# Mutating a minibinder against a prophage lambdaCh01 regulator

Target, a putative transcriptional regulator of prophage lambdaCh01 from Clostridia: MSKSCRNIYKTSRVNAGFTQEQAAEILTVSVRSLADYETGKRIPSDEVVCAMVRTYDAKHLAYMHLKENTLVGRTYLPDVEFSDIAKSVLKLQKEISDMRKVNDSMIEIACDGIIDEHEEEEWKGIAKEIGDVAGAAMALMFLSNLA

Starting 70-residue minibinder: SRRIREPQRFLEDIKSLVRILKVFFKELLEDDSISPSDVRHIVFAISVLDQFEEFLDQPIEILREAEERS

Co-folded model of the target and the binder:
């Protein structure tokens, strides 16, 4: 199956109501460069992305840029749906609730002091649940943006 | 064994992140522009992060003690 690639920079520009020509002028980049960013031919610099965030009023674009366009982000940042602070807090609450379900298993493994082969998969699941809470909290931080 | 240190380090790194995030959110509450609804949500998030830190403390201590015995 061939999907149309949804480009985060294009989506953000269109949602903000700018043409490529208008946005390029404000961002101080050429229209060709902006088109290249929006088709995936080139990755905008951090400075250009920050200008996009300000111009488009799209704070979650910074998170999505890191998530999609860095190896660290693709590897460690969770998939997060950014809609508003209230929903992000509920997501954080759900993740902590999920983590509580593995508490007994975590303590049992810790009491042994060693992760045995039969505990290795269980530990990976526990670490994922803990990491998901941290990721949800980081996503809330990005939504809450301090100017 | 050497493998004990990896779970302990992971948990300690997460705890450090939680502490930094709590500072961020507590400073956010000092911003006069934040809405009353958002204040309540951020206060609740800090409470969740407190619980998260408490959950991390016990296994970290147990793992630290196990390393000292080895």
């Amino acid at each position: 199956m061939s999907k149309s690639c949804r480009n985060i920079y294009k989506t953000s520009r269109v949602n903000a109501g700018f043409t490529q020509e208008q946005a390029a002028e404000i961002l101080t980049v050429s229209v060709r460069s902006l088109a290249d960013y929006e088709t995936g031919k080139r990755i905008p610099s951090d400075e250009v992305v920050c200008a996009m965030v300000r111009t488009y009023d799209a704070k979650h674009l910074a998170y999505m840029h890191l998530k999609e366009n860095t190896l660290v982000g693709r590897t460690y940042l969770p998939d997060v749906e950014f809609s508003d602070i209230a929903k992000s807090v509920l997501k954080l609450q759900k993740e902590i609730s999920d983590m509580r379900k593995v508490n007994d298993s975590m303590i049992e493994i810790a009491c042994d002091g060693i992760i045995d082969e039969h505990e290795e998969e269980e530990w990976k699941g526990i670490a994922k649940e803990i990491g998901d809470v941290a990721g949800a909290a980081m996503a809330l931080m990005f939504l809450s943006n301090l100017a | 064994s050497r493998r004990i240190r990896e779970p302990q380090r992971f948990l300690e790194d997460i705890k450090s992140l939680v502490r930094i995030l709590k500072v961020f959110f507590k400073e956010l509450l000092e911003d006069d522009s934040i809405s009353p609804s958002d204040v309540r949500h951020i206060v609740f998030a800090i409470s969740v992060l407190d619980q998260f830190e408490e959950f991390l403390d016990q296994p970290i201590e147990i793992l630290r003690e196990a390393e000292e015995r080895s």

The site was largely helical and hydrophobic. Binder helix 1 lay along the target from Trp123 to Ser144, helix 2 mainly followed target Ile85 to Cys111, and the binder's N-terminal loop met the target loop around Ile114. All structures and effects on binding were computed with a model, not measured.

Each design mutated the best binder so far, called the parent sequence.

## The helical core

Ile20Met changed a helix 1 residue that had no lasting contact with the target. Predicted binding was essentially unchanged, and the parent sequence was kept. Methionine found no steady partner either, which probably explained the indifference.

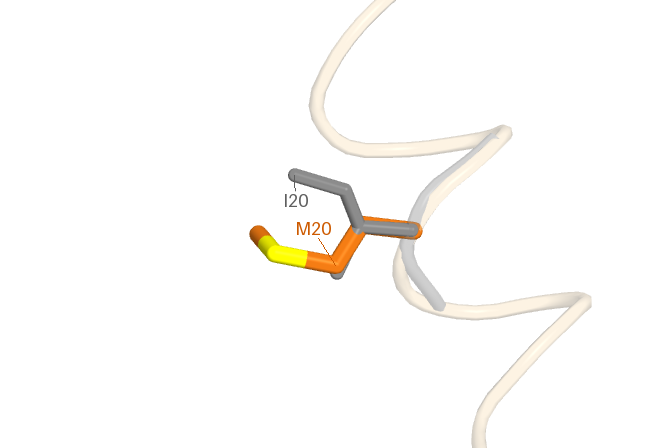
Ile20Met, with no target residue near enough to draw; close-ups show old side chains in gray, new ones in orange and target residues in blue. Dashes in these pictures mark polar contacts in a single prediction; some don't hold up in repeat predictions, and the text doesn't count them.

Leu21Ala shortened a helix 1 side chain that rested against target Ala137, Met138 and Met141. Predicted binding was greatly reduced. The binder could not be placed reliably, suggesting that this nonpolar patch needed more hydrophobic cover than a methyl group offered.

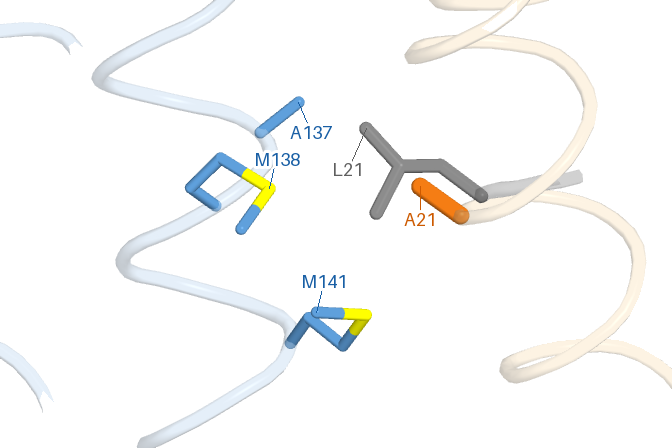
Leu21Ala beside target Ala137, Met138 and Met141.

Gln51Asn, Phe52Val and Leu56Thr came together in helix 2. Gln51 had hydrogen-bonded to target Arg100, Phe52 had touched target Ile96, Met99, Ile130 and Val133, and Leu56 had met target Ile130. The design was predicted to bind far more weakly. No dependable complex emerged; lost hydrophobic bulk was a plausible cause, though the mutations were not separated.

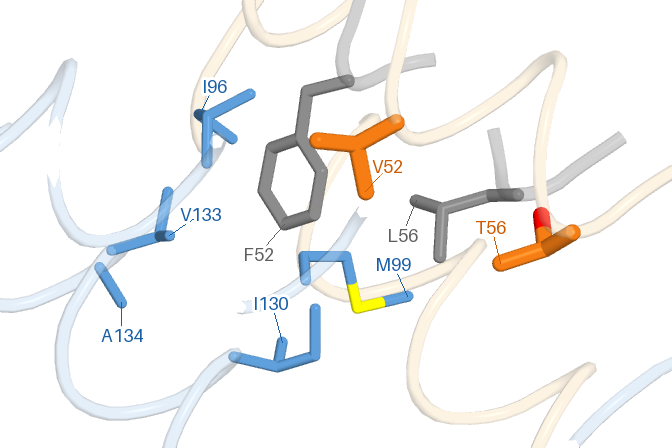
Phe52Val and Leu56Thr with target Ile96, Met99, Ile130 and Val133.

Phe52Ala alone removed the ring from that cluster of target Ile96, Met99, Ile130 and Val133. Predicted binding fell sharply. The binding mode became uncertain, probably because the ring had filled the space between target helices.

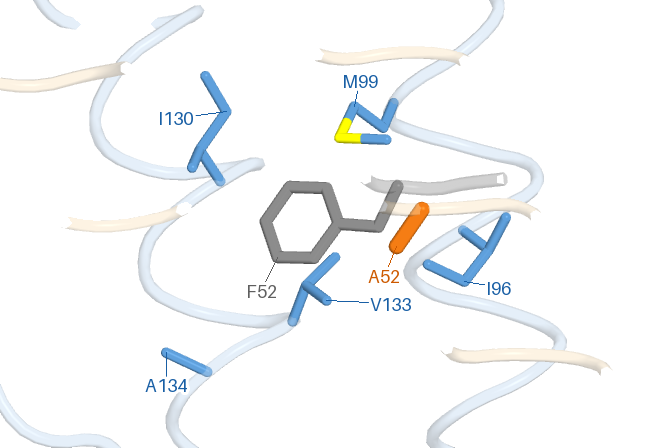
Phe52Ala among target Ile96, Met99, Ile130 and Val133.

Phe10Ala removed a helix 1 ring that lay against target Trp123, Ala127 and Ile130. Much weaker binding was predicted. No clear arrangement remained, consistent with this aromatic packing anchoring the start of the helix.

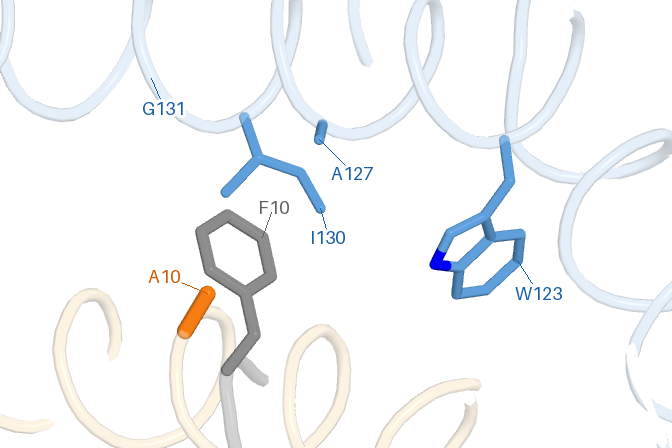
Phe10Ala near target Trp123, Ala127 and Ile130.

## The ends of helix 1 and the interface rim

Pro7Phe and Phe25Val in helix 1 were combined with Gln51Asp in helix 2. Pro7 had touched target Ile115 and Trp123, Phe25 target Leu140 and Met141, and Gln51 target Arg100. Predicted binding was strongly reduced. The new contacts could not be trusted, but crowding at position 7, a cavity at 25 or shorter reach at 51 could each have contributed.

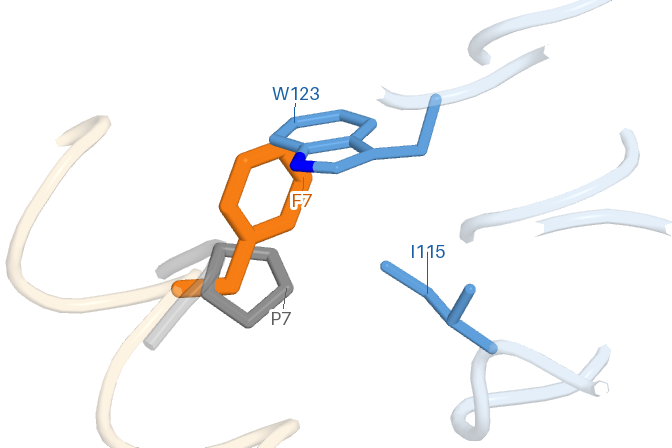
Pro7Phe, laid onto the parent's pose, with target Ile115 and Trp123.

Phe24Tyr added a hydroxyl to a helix 1 ring that contacted target Met141 and Ser144. Predicted binding improved, and this design became the parent sequence. Tyrosine packed against target Lys59 and Met141 and hydrogen-bonded to target Ser144 and the Asn145 backbone. It apparently suited this rim by reaching polar groups while preserving ring packing. Elsewhere, binder Phe10 gained contact with target Val72, while binder Asp38 left target Ile85.

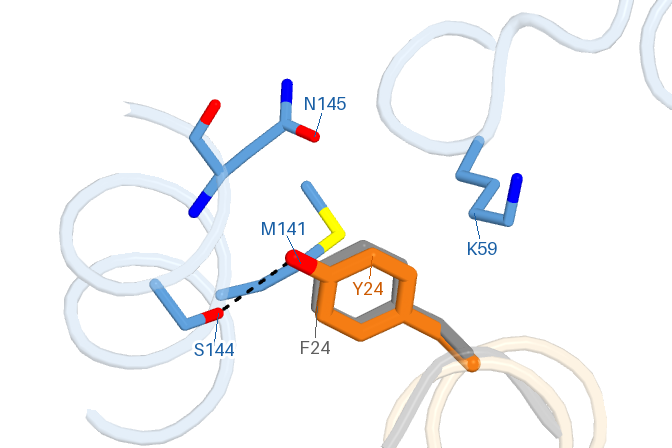
Phe24Tyr with target Lys59, Met141, Ser144 and Asn145, the old binder laid onto the new pose.

Ile4Leu in the N-terminal loop accompanied His41Tyr and Gln51Glu in helix 2. Ile4 had touched target Ile115 and Asp116, His41 target Ile85, Ala86 and Val89, and Gln51 target Arg100. The design was predicted to bind more tightly, and all three mutations were carried forward.

Binder Leu4 formed a backbone hydrogen bond with target Ile115 and extended its packing to target Glu117 and Glu120, while binder Arg2 paired backbones with target Glu117. Binder Tyr41 lay against target Ile85 and Val89, and binder Glu51 formed a salt bridge with target Arg100. Loop pairing and charge complementarity may both have helped, but no single mutation could be credited.

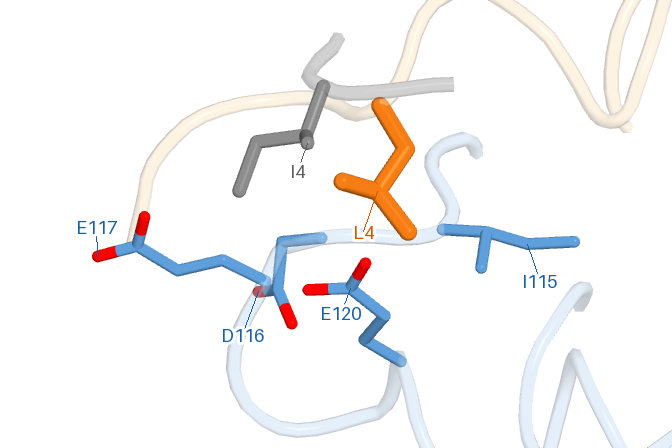
Ile4Leu alongside target Ile115, Asp116, Glu117 and Glu120.

## The target-facing sides of both helices

Leu21Arg put a charge where the helix 1 leucine had contacted target Met138 and Met141. Predicted binding dropped steeply. The binder had no reliable placement; together with the alanine result, this suggested a need for both bulk and nonpolar character.

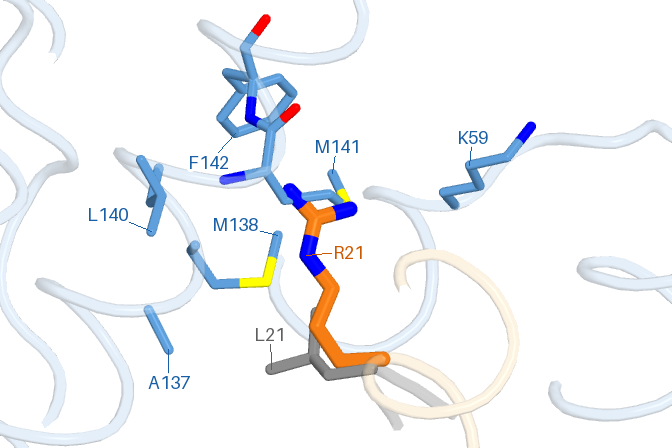
Leu21Arg, laid onto the parent's pose, near target Lys59, Ala137, Met138 and Met141.

Ser1Val, Leu17Asn and Glu51Tyr altered the loop, helix 1 and helix 2, respectively. Ser1 had grazed target Asp116 and Glu117, Leu17 had contacted target Ala62 and Tyr63, and Glu51 had touched target Ile96 and paired with target Arg100. Far weaker binding was predicted. The complex was poorly defined, perhaps through loss of the salt bridge, the leucine packing or both.

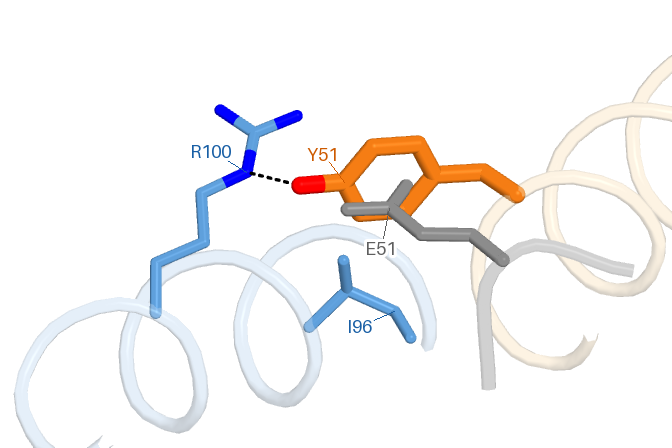
Glu51Tyr beside target Ile96 and Arg100.

Leu17Gln, Glu51Ala and Phe52Gln replaced the same leucine and salt-bridging glutamate, plus the ring then touching target Met99, Ile130, Val133 and Ala134. Predicted binding was greatly reduced. No convincing placement was found. Given Phe52Ala, losing the ring may have been enough, leaving the effects of the other mutations unknown.

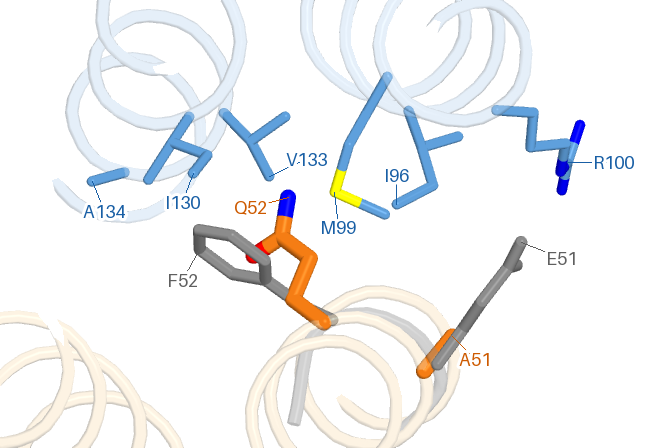
Phe52Gln and Glu51Ala, laid onto the parent's pose, with target Ile96, Met99, Arg100 and Ile130.

Pro59Asp replaced a helix 2 proline that sat against target Met106. This design was predicted to bind much more weakly. Aspartate still touched that methionine, but the binder shifted. Its loop lost the backbone bonds to target Ile115 and Glu117, along with a salt bridge from binder Arg2 to the latter. Proline may have set a useful helix geometry, or a carboxylate may have been ill suited to the nonpolar surface.

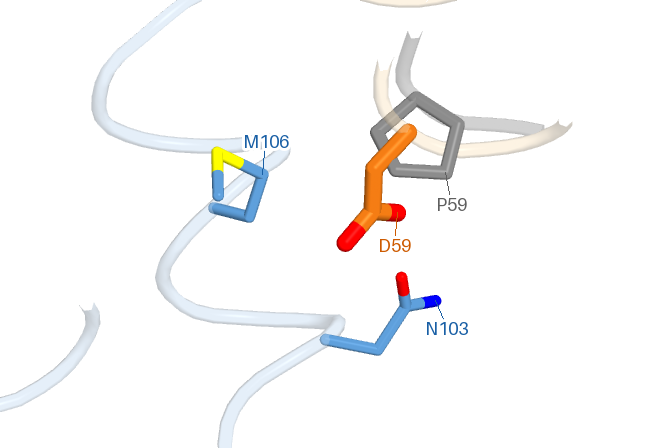
Pro59Asp with target Asn103 and Met106, the old binder laid onto the new pose.

Leu21His returned to the helix 1 leucine against target Met138 and Met141. A large reduction in predicted binding followed. The binder's position was again uncertain, and the flat, polar imidazole was presumably another poor substitute for leucine's hydrophobic bulk.

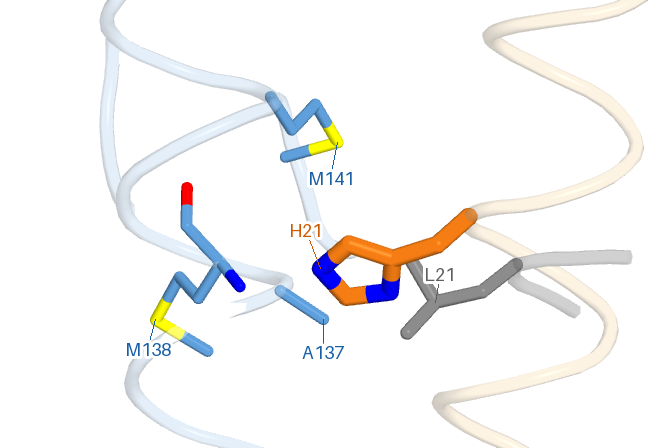
Leu21His facing target Ala137, Met138 and Met141.

Val48Leu lengthened a helix 2 side chain that touched target Leu92 and Ile96. Predicted binding improved, making this the new parent sequence. Leucine kept those contacts and reached target Gln93, while binder Leu17 and Leu21 picked up target Met138 and Ala137, respectively. Fuller packing and leucine's greater helix propensity probably outweighed losses elsewhere, including the salt bridge from binder Arg2.

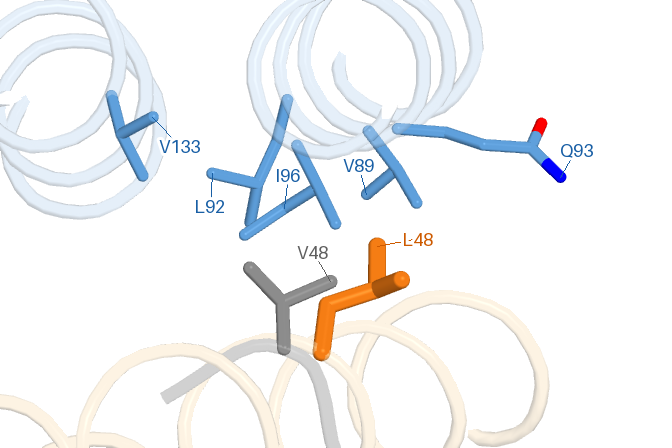
Val48Leu among target Val89, Leu92, Gln93, Ile96 and Val133.

## The N-terminal loop

Arg2Glu reversed the charge of a residue that lay against target Glu117 and paired with its backbone. Weaker binding was predicted. Glutamate held no stable contact, and binder Leu4 lost its backbone bond to target Ile115; new helix 1 contacts did not compensate. Repulsion from the acidic target loop was a likely cause.

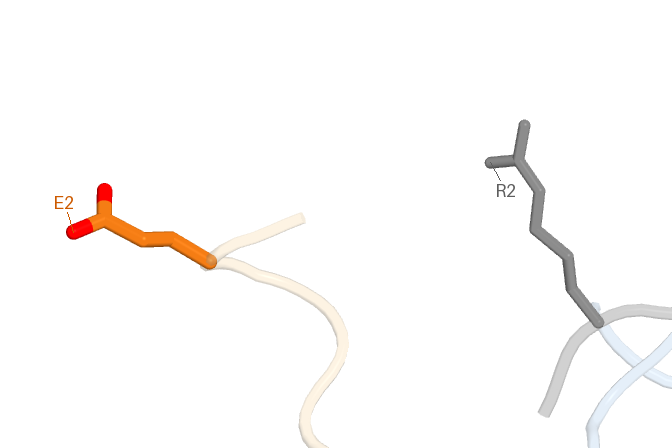
Arg2Glu, the old binder laid onto the new pose, with no target residue near enough to draw.

## Helix 2 opposite target Val89

Ala45Arg enlarged a residue that only brushed target Val89, Leu92 and Leu140. Predicted binding was severely reduced. No trustworthy complex formed, probably because a long, charged side chain could not fit this confined hydrophobic space.

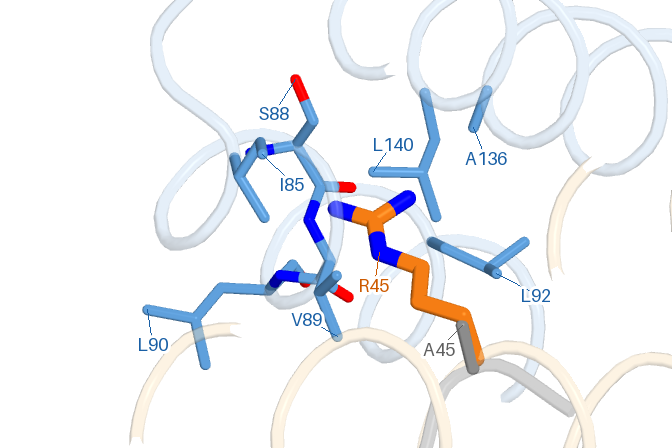
Ala45Arg, laid onto the parent's pose, near target Ile85, Val89, Leu92 and Leu140.

Ala45Leu put a larger nonpolar group at the same lightly contacting position. The design was predicted to bind more weakly. Leucine did pack against target Val89 and Leu140, but the distant binder loop lost contacts, including the backbone bond to target Glu117. The local contacts did not explain the result, although both substitutions were consistent with limited room.

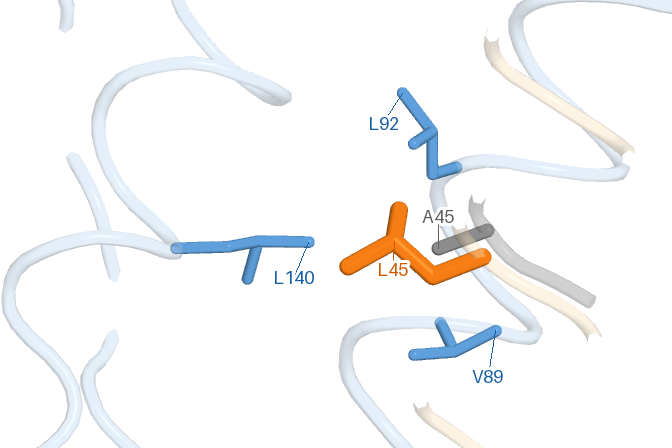
Ala45Leu with target Val89, Leu92 and Leu140.

## The whole interface

The best design carried Ile4Leu, Phe24Tyr, His41Tyr, Val48Leu and Gln51Glu, and was predicted to bind far more tightly than the start.

Final sequence: SRRLREPQRFLEDIKSLVRILKVYFKELLEDDSISPSDVRYIVFAISLLDEFEEFLDQPIEILREAEERS

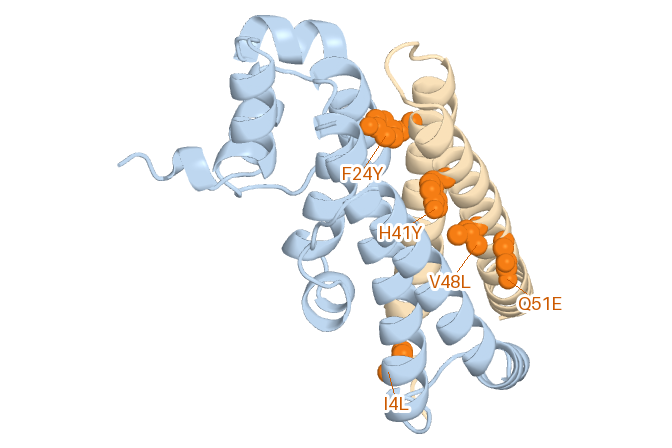
The final complex, with the target pale blue, the binder pale orange and side chains that differ from the start as orange spheres.

The predictions favored a hydrophobic core carried by aromatic rings at binder positions 10 and 52 and leucines at 21 and 48. At the rim, they favored tyrosine at 24, which combined packing with hydrogen bonds. Binder Leu4, Tyr41 and Glu51 were favored as a set, with the glutamate facing target Arg100 and the loop paired to the target backbone.

They also favored keeping binder Ala45 small and retaining Pro59 and Arg2. The changes to avoid, on these predictions, were trimming the core side chains, placing polar or charged groups against the target's methionines, and bringing negative charge to position 2 beside target Glu117.